The target was a DUF192 domain-containing protein from Acidobacteriota.

Target sequence: MFRVVLVGALLAVVPTTASEAPEWAVAVFPSGTEFTLEIAATPQERMVGYMFREEVGKNEGMLFLFEATERHGIWMKNCRVPLDIIWLDEQFRVLEIVADAQPCPADGACPSMEPMVAARYVLEIAGGRAAEEKLARGDVLIIHSDPAL

Starting minibinder sequence: MYYDFPEPKNPEERERMIEEFLEELKRIAKEKYSPEDREIFERKLREAQEDYEENPGSLKEFIENLYDILHR

The predicted pose of the binder on its target:
């Protein structure tokens, strides 16, 4: 996903920056179910995530956009509900799922959950929903947004 | 490492980047949190800021300390 930037007579391909990311997207799971996703694109949005949210709707989630494919740890500090955590590659293929991750204690250690592989995106949905949808490693999600990711 | 920022060129730029980072976090909290949760969140931001003011370090060190405080 790139925006072309003209510099003099030279075209330069510049990756979509966080400031130009959509606010929301729709994911279509292999089952056909549609999830409405909030986008966390800036470092601050990613740092915050679902922190302090009282609930996550049955067909809602958050898609974390990273500028590079790396091992992106996710942690549950101050999250109040269980979440399914899904690491995706550049083509929105499921790489790894941590099902039903539980909220961390308010005053206890809350280590990040580290994936075994590098990922471009992370998807968080309500705990249990990935199992209900029978989502598995290797599945490909269809993501619709305006502008496209 | 969960955030990758360009290195500030001098202490003035570092201070500005920290201020901008904290202001955006406050804006997000104002938009998204209850008054009670906002107060908790902003107290944690002040703690990170006070740590920095008492012993200024690099931008990376500030972000890492803020991250740790938010994880407590």
């Amino acid at each position: 996903m790139f925006r072309v930037v003209l510099v003099g007579a030279l075209l330069a391909v510049v990756p979509t920056t966080a400031s130009e990311a959509p606010e929301w997207a729709v994911a279509v799971f292999p089952s056909g179910t549609e999830f409405t996703l909030e986008i966390a694109a800036t470092p601050q949005e990613r740092m915050v995530g679902y922190m302090f949210r009282e609930e996550v709707g049955k067909n809602e989630g958050m898609l974390f956009l990273f500028e590079a494919t790396e091992r992106h740890g996710i942690w549950m500090k101050n999250c109040r509900v269980p979440l399914d955590i899904i690491w995706l590659d550049e083509q929105f293929r499921v790489l790894e799922i941590v099902a039903d991750a539980q909220p961390c204690p308010a005053d206890g250690a809350c280590p990040s959950m580290e994936p075994m592989v590098a990922a471009r995106y992370v998807l968080e949905i309500a705990g249990g929903r990935a199992a209900e949808e029978k989502l598995a490693r290797g599945d490909v999600l269809i993501i619709h947004s305006d502008p496209a990711l | 490492m969960y955030y990758d920022f360009p290195e500030p060129k001098n202490p003035e730029e570092r201070e500005r980047m920290i201020e901008e980072f904290l202001e955006e976090l406050k804006r997000i909290a104002k938009e998204k949190y209850s008054p009670e949760d906002r107060e908790i969140f902003e107290r944690k931001l002040r703690e990170a800021q006070e740590d920095y003011e008492e012993n200024p370090g690099s931008l990376k060190e500030f972000i890492e300390n803020l991250y740790d405080i938010l994880h407590r």

All structures and binding outcomes were computed predictions; none was measured.

## Candidate 1

Once binder tyrosine 33 was changed to glutamate and phenylalanine 41 to glutamine, the predicted interaction weakened sharply relative to the starting design. Loop residue Tyr33 had touched target Phe52, and Phe41, in helix 2, had covered target Val48, Met51 and Phe52. No reliable pose remained, suggesting that this nonpolar patch suited the polar pair poorly.

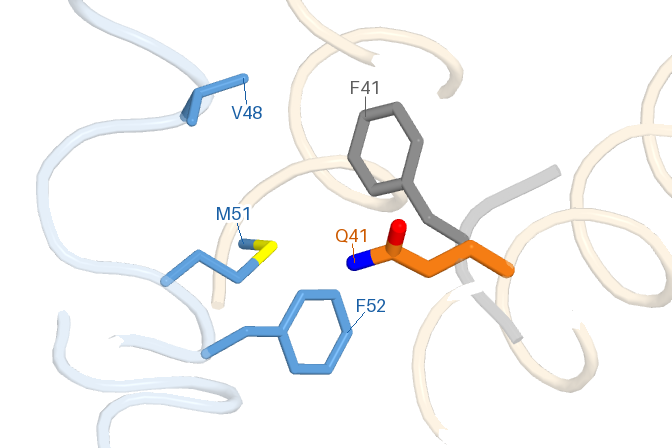
Phenylalanine 41 to glutamine, overlaid on the earlier pose near target Val48, Met51 and Phe52 (old side chain gray, new orange, target blue). In every panel, a dashed line is a polar contact in that particular model; the description keeps to bonds found in a majority of the models.

## Candidate 2

Given phenylalanine 41 to arginine and leucine 70 to alanine, the variant was expected to bind far more weakly than the current lead, still the starting design. No dependable complex emerged. A charge facing the nonpolar patch, or shortening helix 3 residue Leu70 where it met target Met47, could have been responsible.

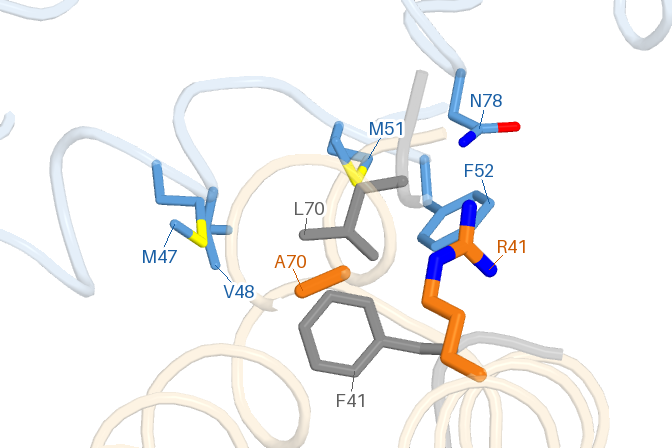
Phenylalanine 41 to arginine and leucine 70 to alanine, overlaid on the earlier pose near target Met47, Val48, Met51, Phe52 and Asn78.

## Candidate 3

When tyrosine 33 to phenylalanine was introduced, predicted binding improved. The pose shifted, and the ring, previously against target Phe52 alone, also reached Val48 and Met51. Removing the hydroxyl probably let it settle into this hydrophobic surface. This variant became the current lead.

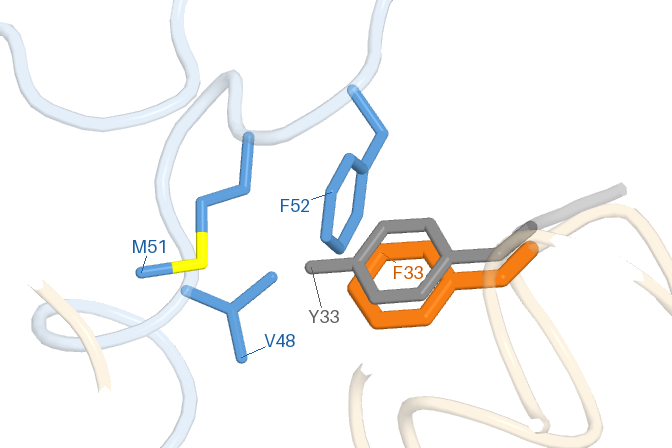
Tyrosine 33 to phenylalanine, with target Val48, Met51 and Phe52.

## Candidate 4

With tyrosine 3 changed to serine and lysine 32 to methionine, the modelled interaction became much weaker. Tyr3, in the binder's N-terminal loop, had rested on target Pro43, while Lys32, in helix 1, had lain near the like-charged target Arg53. The variant had no credible pose, so any relief of repulsion was apparently outweighed.

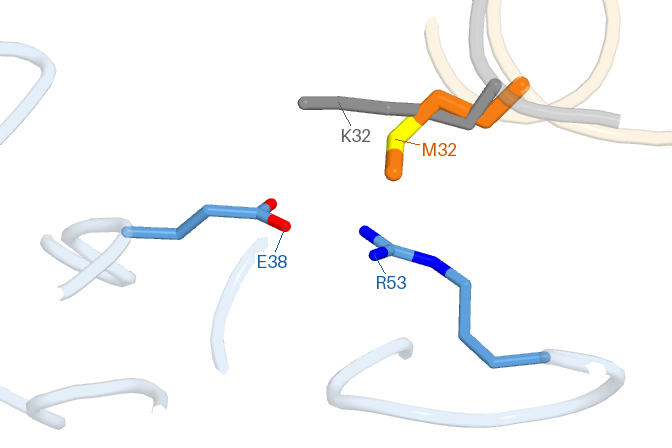
Lysine 32 to methionine, with target Glu38 and Arg53.

## Candidate 5

Given phenylalanine 21 to leucine, expected binding fell far short of the current lead's. From helix 1, Phe21 had spanned Pro43, Gln44 and Met47 on the target's helix; leucine retained only Gln44. The pose moved and binder Leu70 lost target Met47, suggesting that hydrophobicity alone could not replace the broad ring.

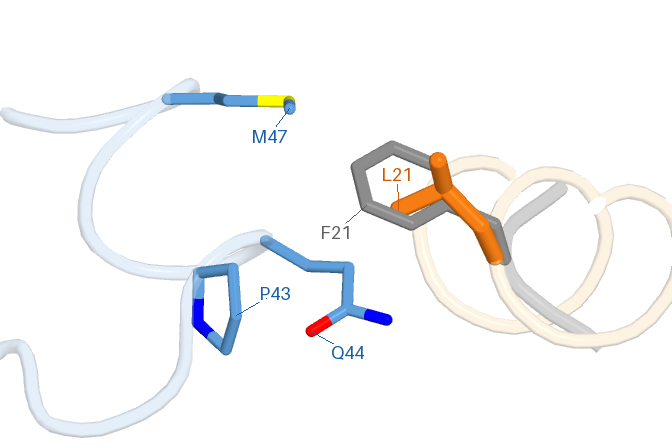
Phenylalanine 21 to leucine, with target Pro43, Gln44 and Met47.

## Candidate 6

When tyrosine 67 to leucine and histidine 71 to phenylalanine were introduced into helix 3, computed binding declined steeply. Position 67 still touched target Met47. In a shifted pose, Phe71 kept the histidine's contact with target Trp75 but not with Lys77. These modest contact changes did not readily explain so large a drop.

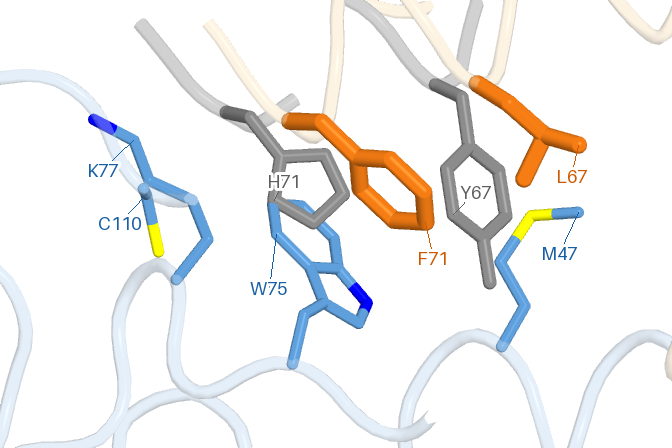
Tyrosine 67 to leucine and histidine 71 to phenylalanine, with target Met47, Trp75, Lys77 and Cys110.

## Candidate 7

Once leucine 66 became glutamate, the predicted interaction weakened greatly. This helix 3 leucine had leaned against target Met47, and the variant could not be placed with confidence. A carboxylate was probably costly to bury beside the methionine, and might also have disturbed the binder's core.

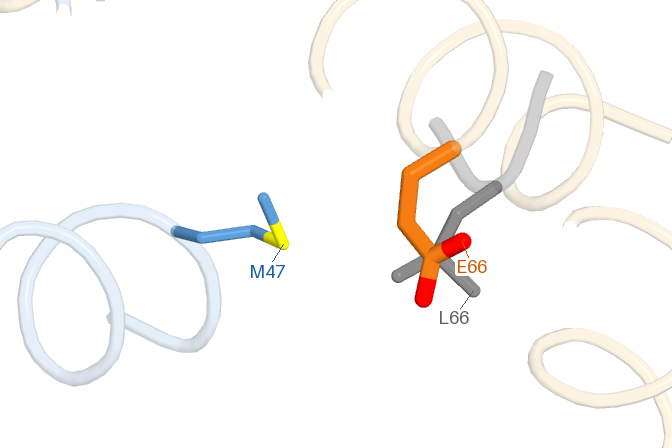
Leucine 66 to glutamate, with target Met47.

## Candidate 8

Given leucine 25 to phenylalanine, the variant was expected to bind less well than the current lead. This helix 1 position kept target Gln44 and Met47 and gained Val48, but binder Leu66 and Leu70 both lost Met47. The bulkier ring may have crowded helix 3 away from the methionine.

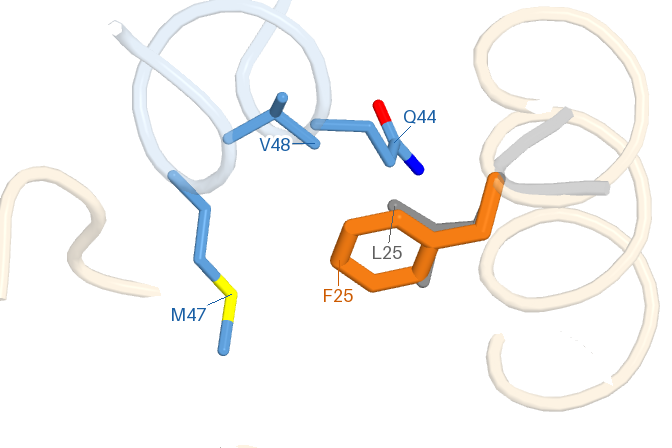
Leucine 25 to phenylalanine, with target Gln44, Met47 and Val48.

## Candidate 9

When aspartate 37 to histidine and phenylalanine 41 to isoleucine were introduced into helix 2, modelled binding declined. His37 still touched target Phe52 but lacked the aspartate's salt bridge to Arg80. Ile41 kept target Met51 and Phe52 but lost Val48, as did binder Ile28. The shifted pose gained contacts, including binder Glu64 with target Trp75, that apparently did not compensate.

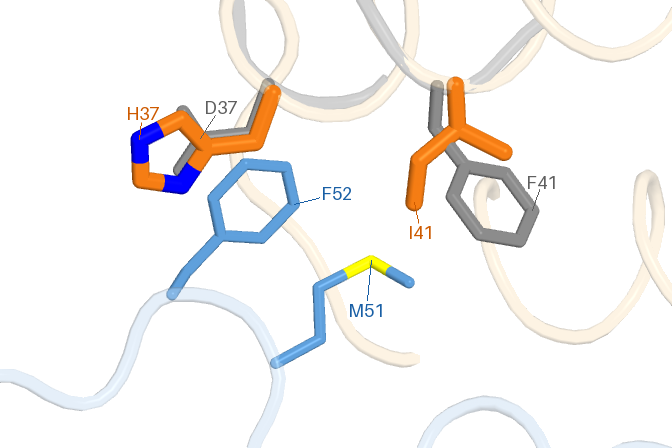
Aspartate 37 to histidine and phenylalanine 41 to isoleucine near target Met51 and Phe52, with the old binder overlaid on the new pose.

## Candidate 10

With phenylalanine 33 returned to tyrosine and leucine 70 changed to isoleucine, the predicted interaction weakened. Position 33 gave up target Val48 and Met51, keeping Phe52. Ile70 retained target Met47 and added Met51, but lost the backbone hydrogen bond to Asn78. Candidate 3 suggested that the restored hydroxyl contributed, leaving isoleucine's own effect uncertain.

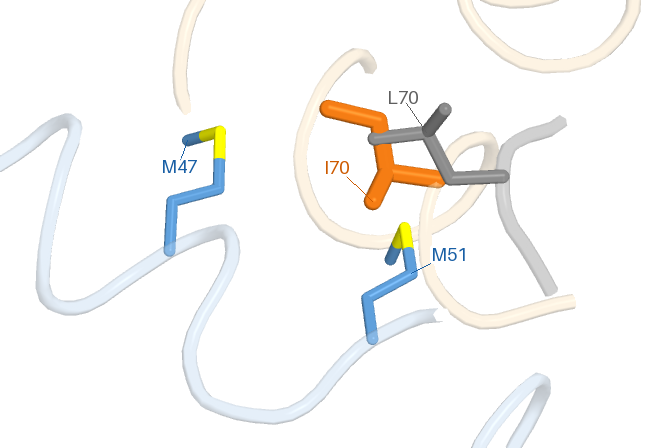
Leucine 70 to isoleucine, with target Met47 and Met51.

## Candidate 11

Given isoleucine 40 to glutamate and tyrosine 67 to histidine, the variant was expected to surpass the current lead in binding. In helix 2, Ile40 had made no lasting target contact, and Glu40 only grazed target Phe52. Position 67 moved from target Met47 to Trp75, perhaps a good partner for the smaller ring. Neither mutation could be credited alone, and both were carried forward.

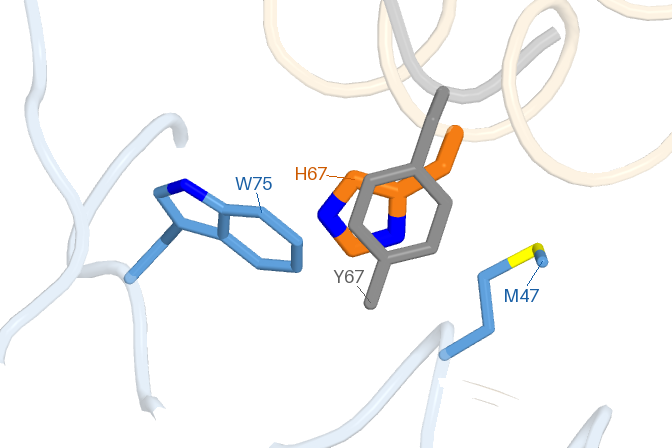
Tyrosine 67 to histidine, with target Met47 and Trp75.

## Candidate 12

When phenylalanine 21 to histidine and leucine 25 to asparagine were introduced, predicted binding dropped severely. Both original residues had lain against target Gln44 and Met47, with Phe21 also covering Pro43. No convincing pose survived, plausibly because the polar replacements stripped helix 1 of much of its hydrophobic face.

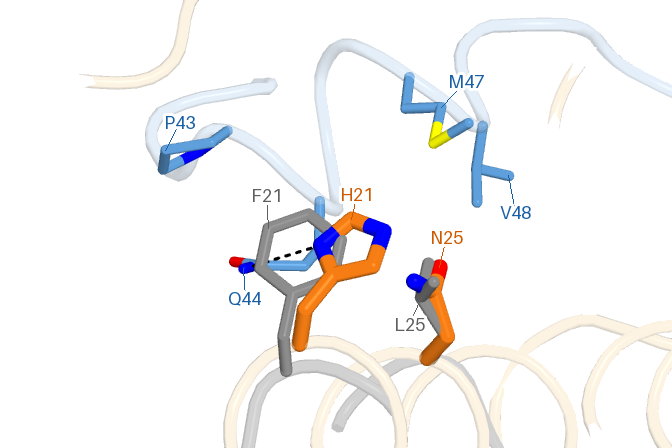
Phenylalanine 21 to histidine and leucine 25 to asparagine, with target Pro43, Gln44, Met47 and Val48.

## Candidate 13

Once leucine 25 was shortened to valine, the computed interaction weakened substantially. Valine reached target Gln44 but no longer Met47, and binder Phe41 lost target Val48. Together with candidate 8, this suggested a size-sensitive site, where valine was too short and phenylalanine too bulky.

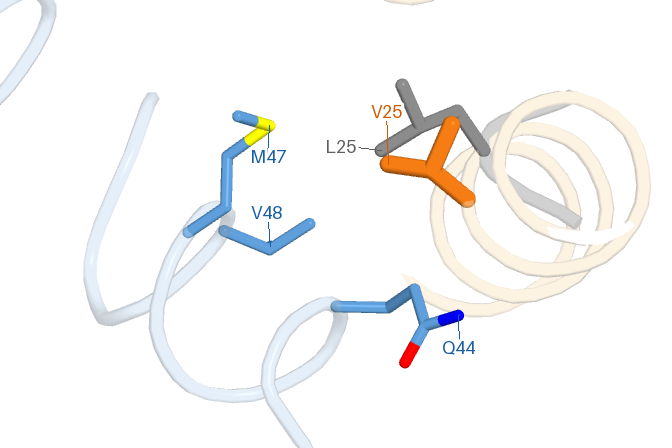
Leucine 25 to valine, with target Gln44, Met47 and Val48.

## Candidate 14

Given phenylalanine 21 to glycine, expected binding fell below the current lead's. Glycine lost target Pro43 and Met47 and only brushed Gln44. The pose shifted, bringing binder Tyr2 against target Arg46, Phe66 and Ile74. These contacts may explain why the decline was milder than with leucine, although the two were tested in different leads.

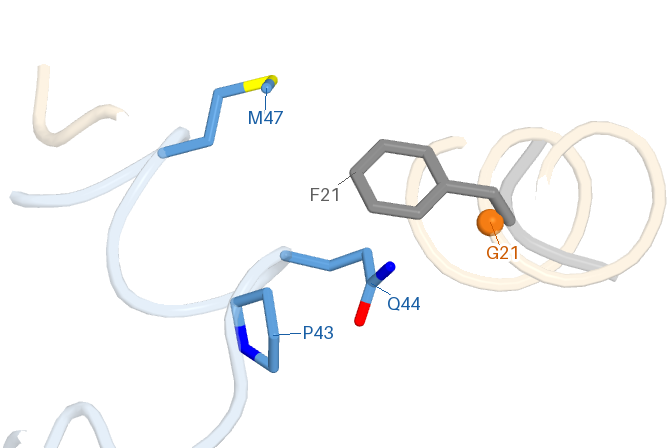
Phenylalanine 21 to glycine, with target Pro43, Gln44 and Met47.

## Candidate 15

When leucine 70 to glutamine was introduced, modelled binding deteriorated greatly. The backbone hydrogen bond to target Asn78 persisted, but contact with Met47 disappeared. Nonpolar packing against the methionine therefore seemed to be what this side chain contributed.

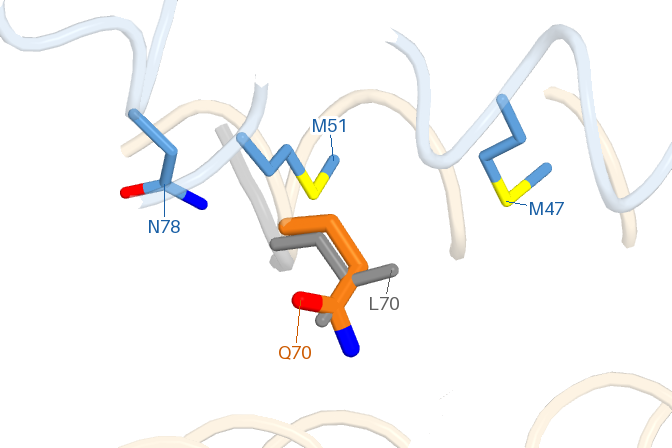
Leucine 70 to glutamine, with target Met47, Met51 and Asn78.

## Candidate 16

With lysine 32 changed to glutamate and isoleucine 63 to alanine, the predicted interaction weakened drastically, leaving no trustworthy pose. Lys32, though near target Arg53, had formed a salt bridge with target Glu38, which charge reversal could have turned into repulsion. Ile63, in helix 3, had scarcely contacted target Met47 but may have supported the binder's fold.

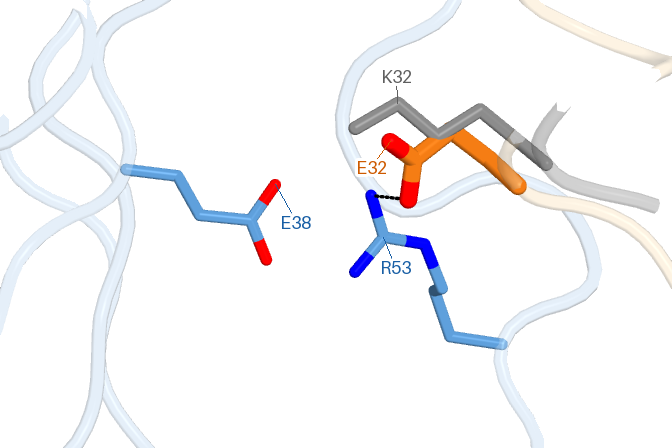
Lysine 32 to glutamate, with target Glu38 and Arg53.

## Candidate 17

Given phenylalanine 5 to leucine and leucine 70 to valine, the variant was expected to bind better than the current lead. Loop position 5 released target Pro43, while Val70 preserved the Met47 contact and the backbone hydrogen bond to Asn78. Binder Phe41 lost target Val48, but binder Tyr2 gained a backbone hydrogen bond to target Arg46 and packing against Phe66 and His72. This N-terminal engagement may have supplied the gain, though neither mutation was tested alone. Both were retained.

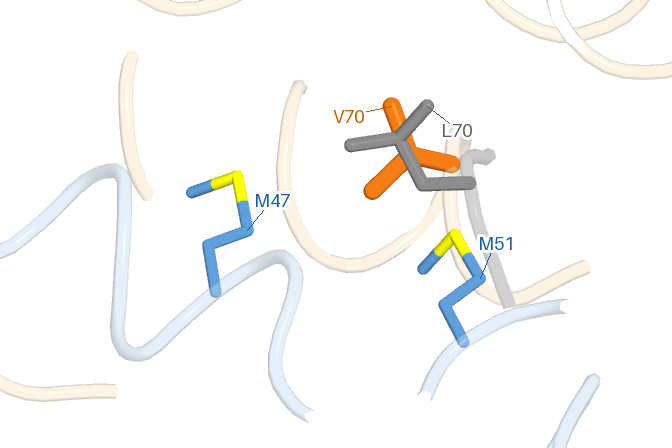
Leucine 70 to valine, with target Met47 and Met51.

## Final design and target preferences

Candidate 17 was the best overall, with a confidently modelled interface and far better predicted binding than the start. It carried Leu5, Phe33, Glu40, His67 and Val70.

Final sequence: MYYDLPEPKNPEERERMIEEFLEELKRIAKEKFSPEDREEFERKLREAQEDYEENPGSLKEFIENLHDIVHR

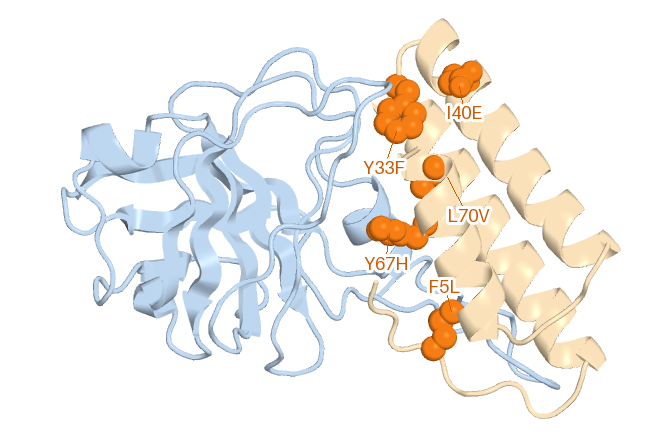
The final complex, with the target pale blue, the binder pale orange and side chains differing from the start as orange spheres.

The predictions favored hydrophobic side chains of fitting size around the target's Pro43–Val48 helix, especially Met47: binder phenylalanine at 21, leucine at 25 and 66, and valine or leucine at 70. Against the adjoining target Met51 and Phe52, they favored phenylalanine at binder position 33 and, on evidence from paired mutations only, at 41.

Around this core, the favored design placed binder His67 against target Trp75 and binder Tyr2 against target Phe66 and His72, with salt bridges from binder Lys32 to target Glu38 and binder Asp37 to target Arg80. Their individual contributions were not isolated. The predictions argued against polar or charged replacements in the hydrophobic core, a hydroxyl on the ring at 33, smaller residues at 21, and either shrinking or enlarging Leu25.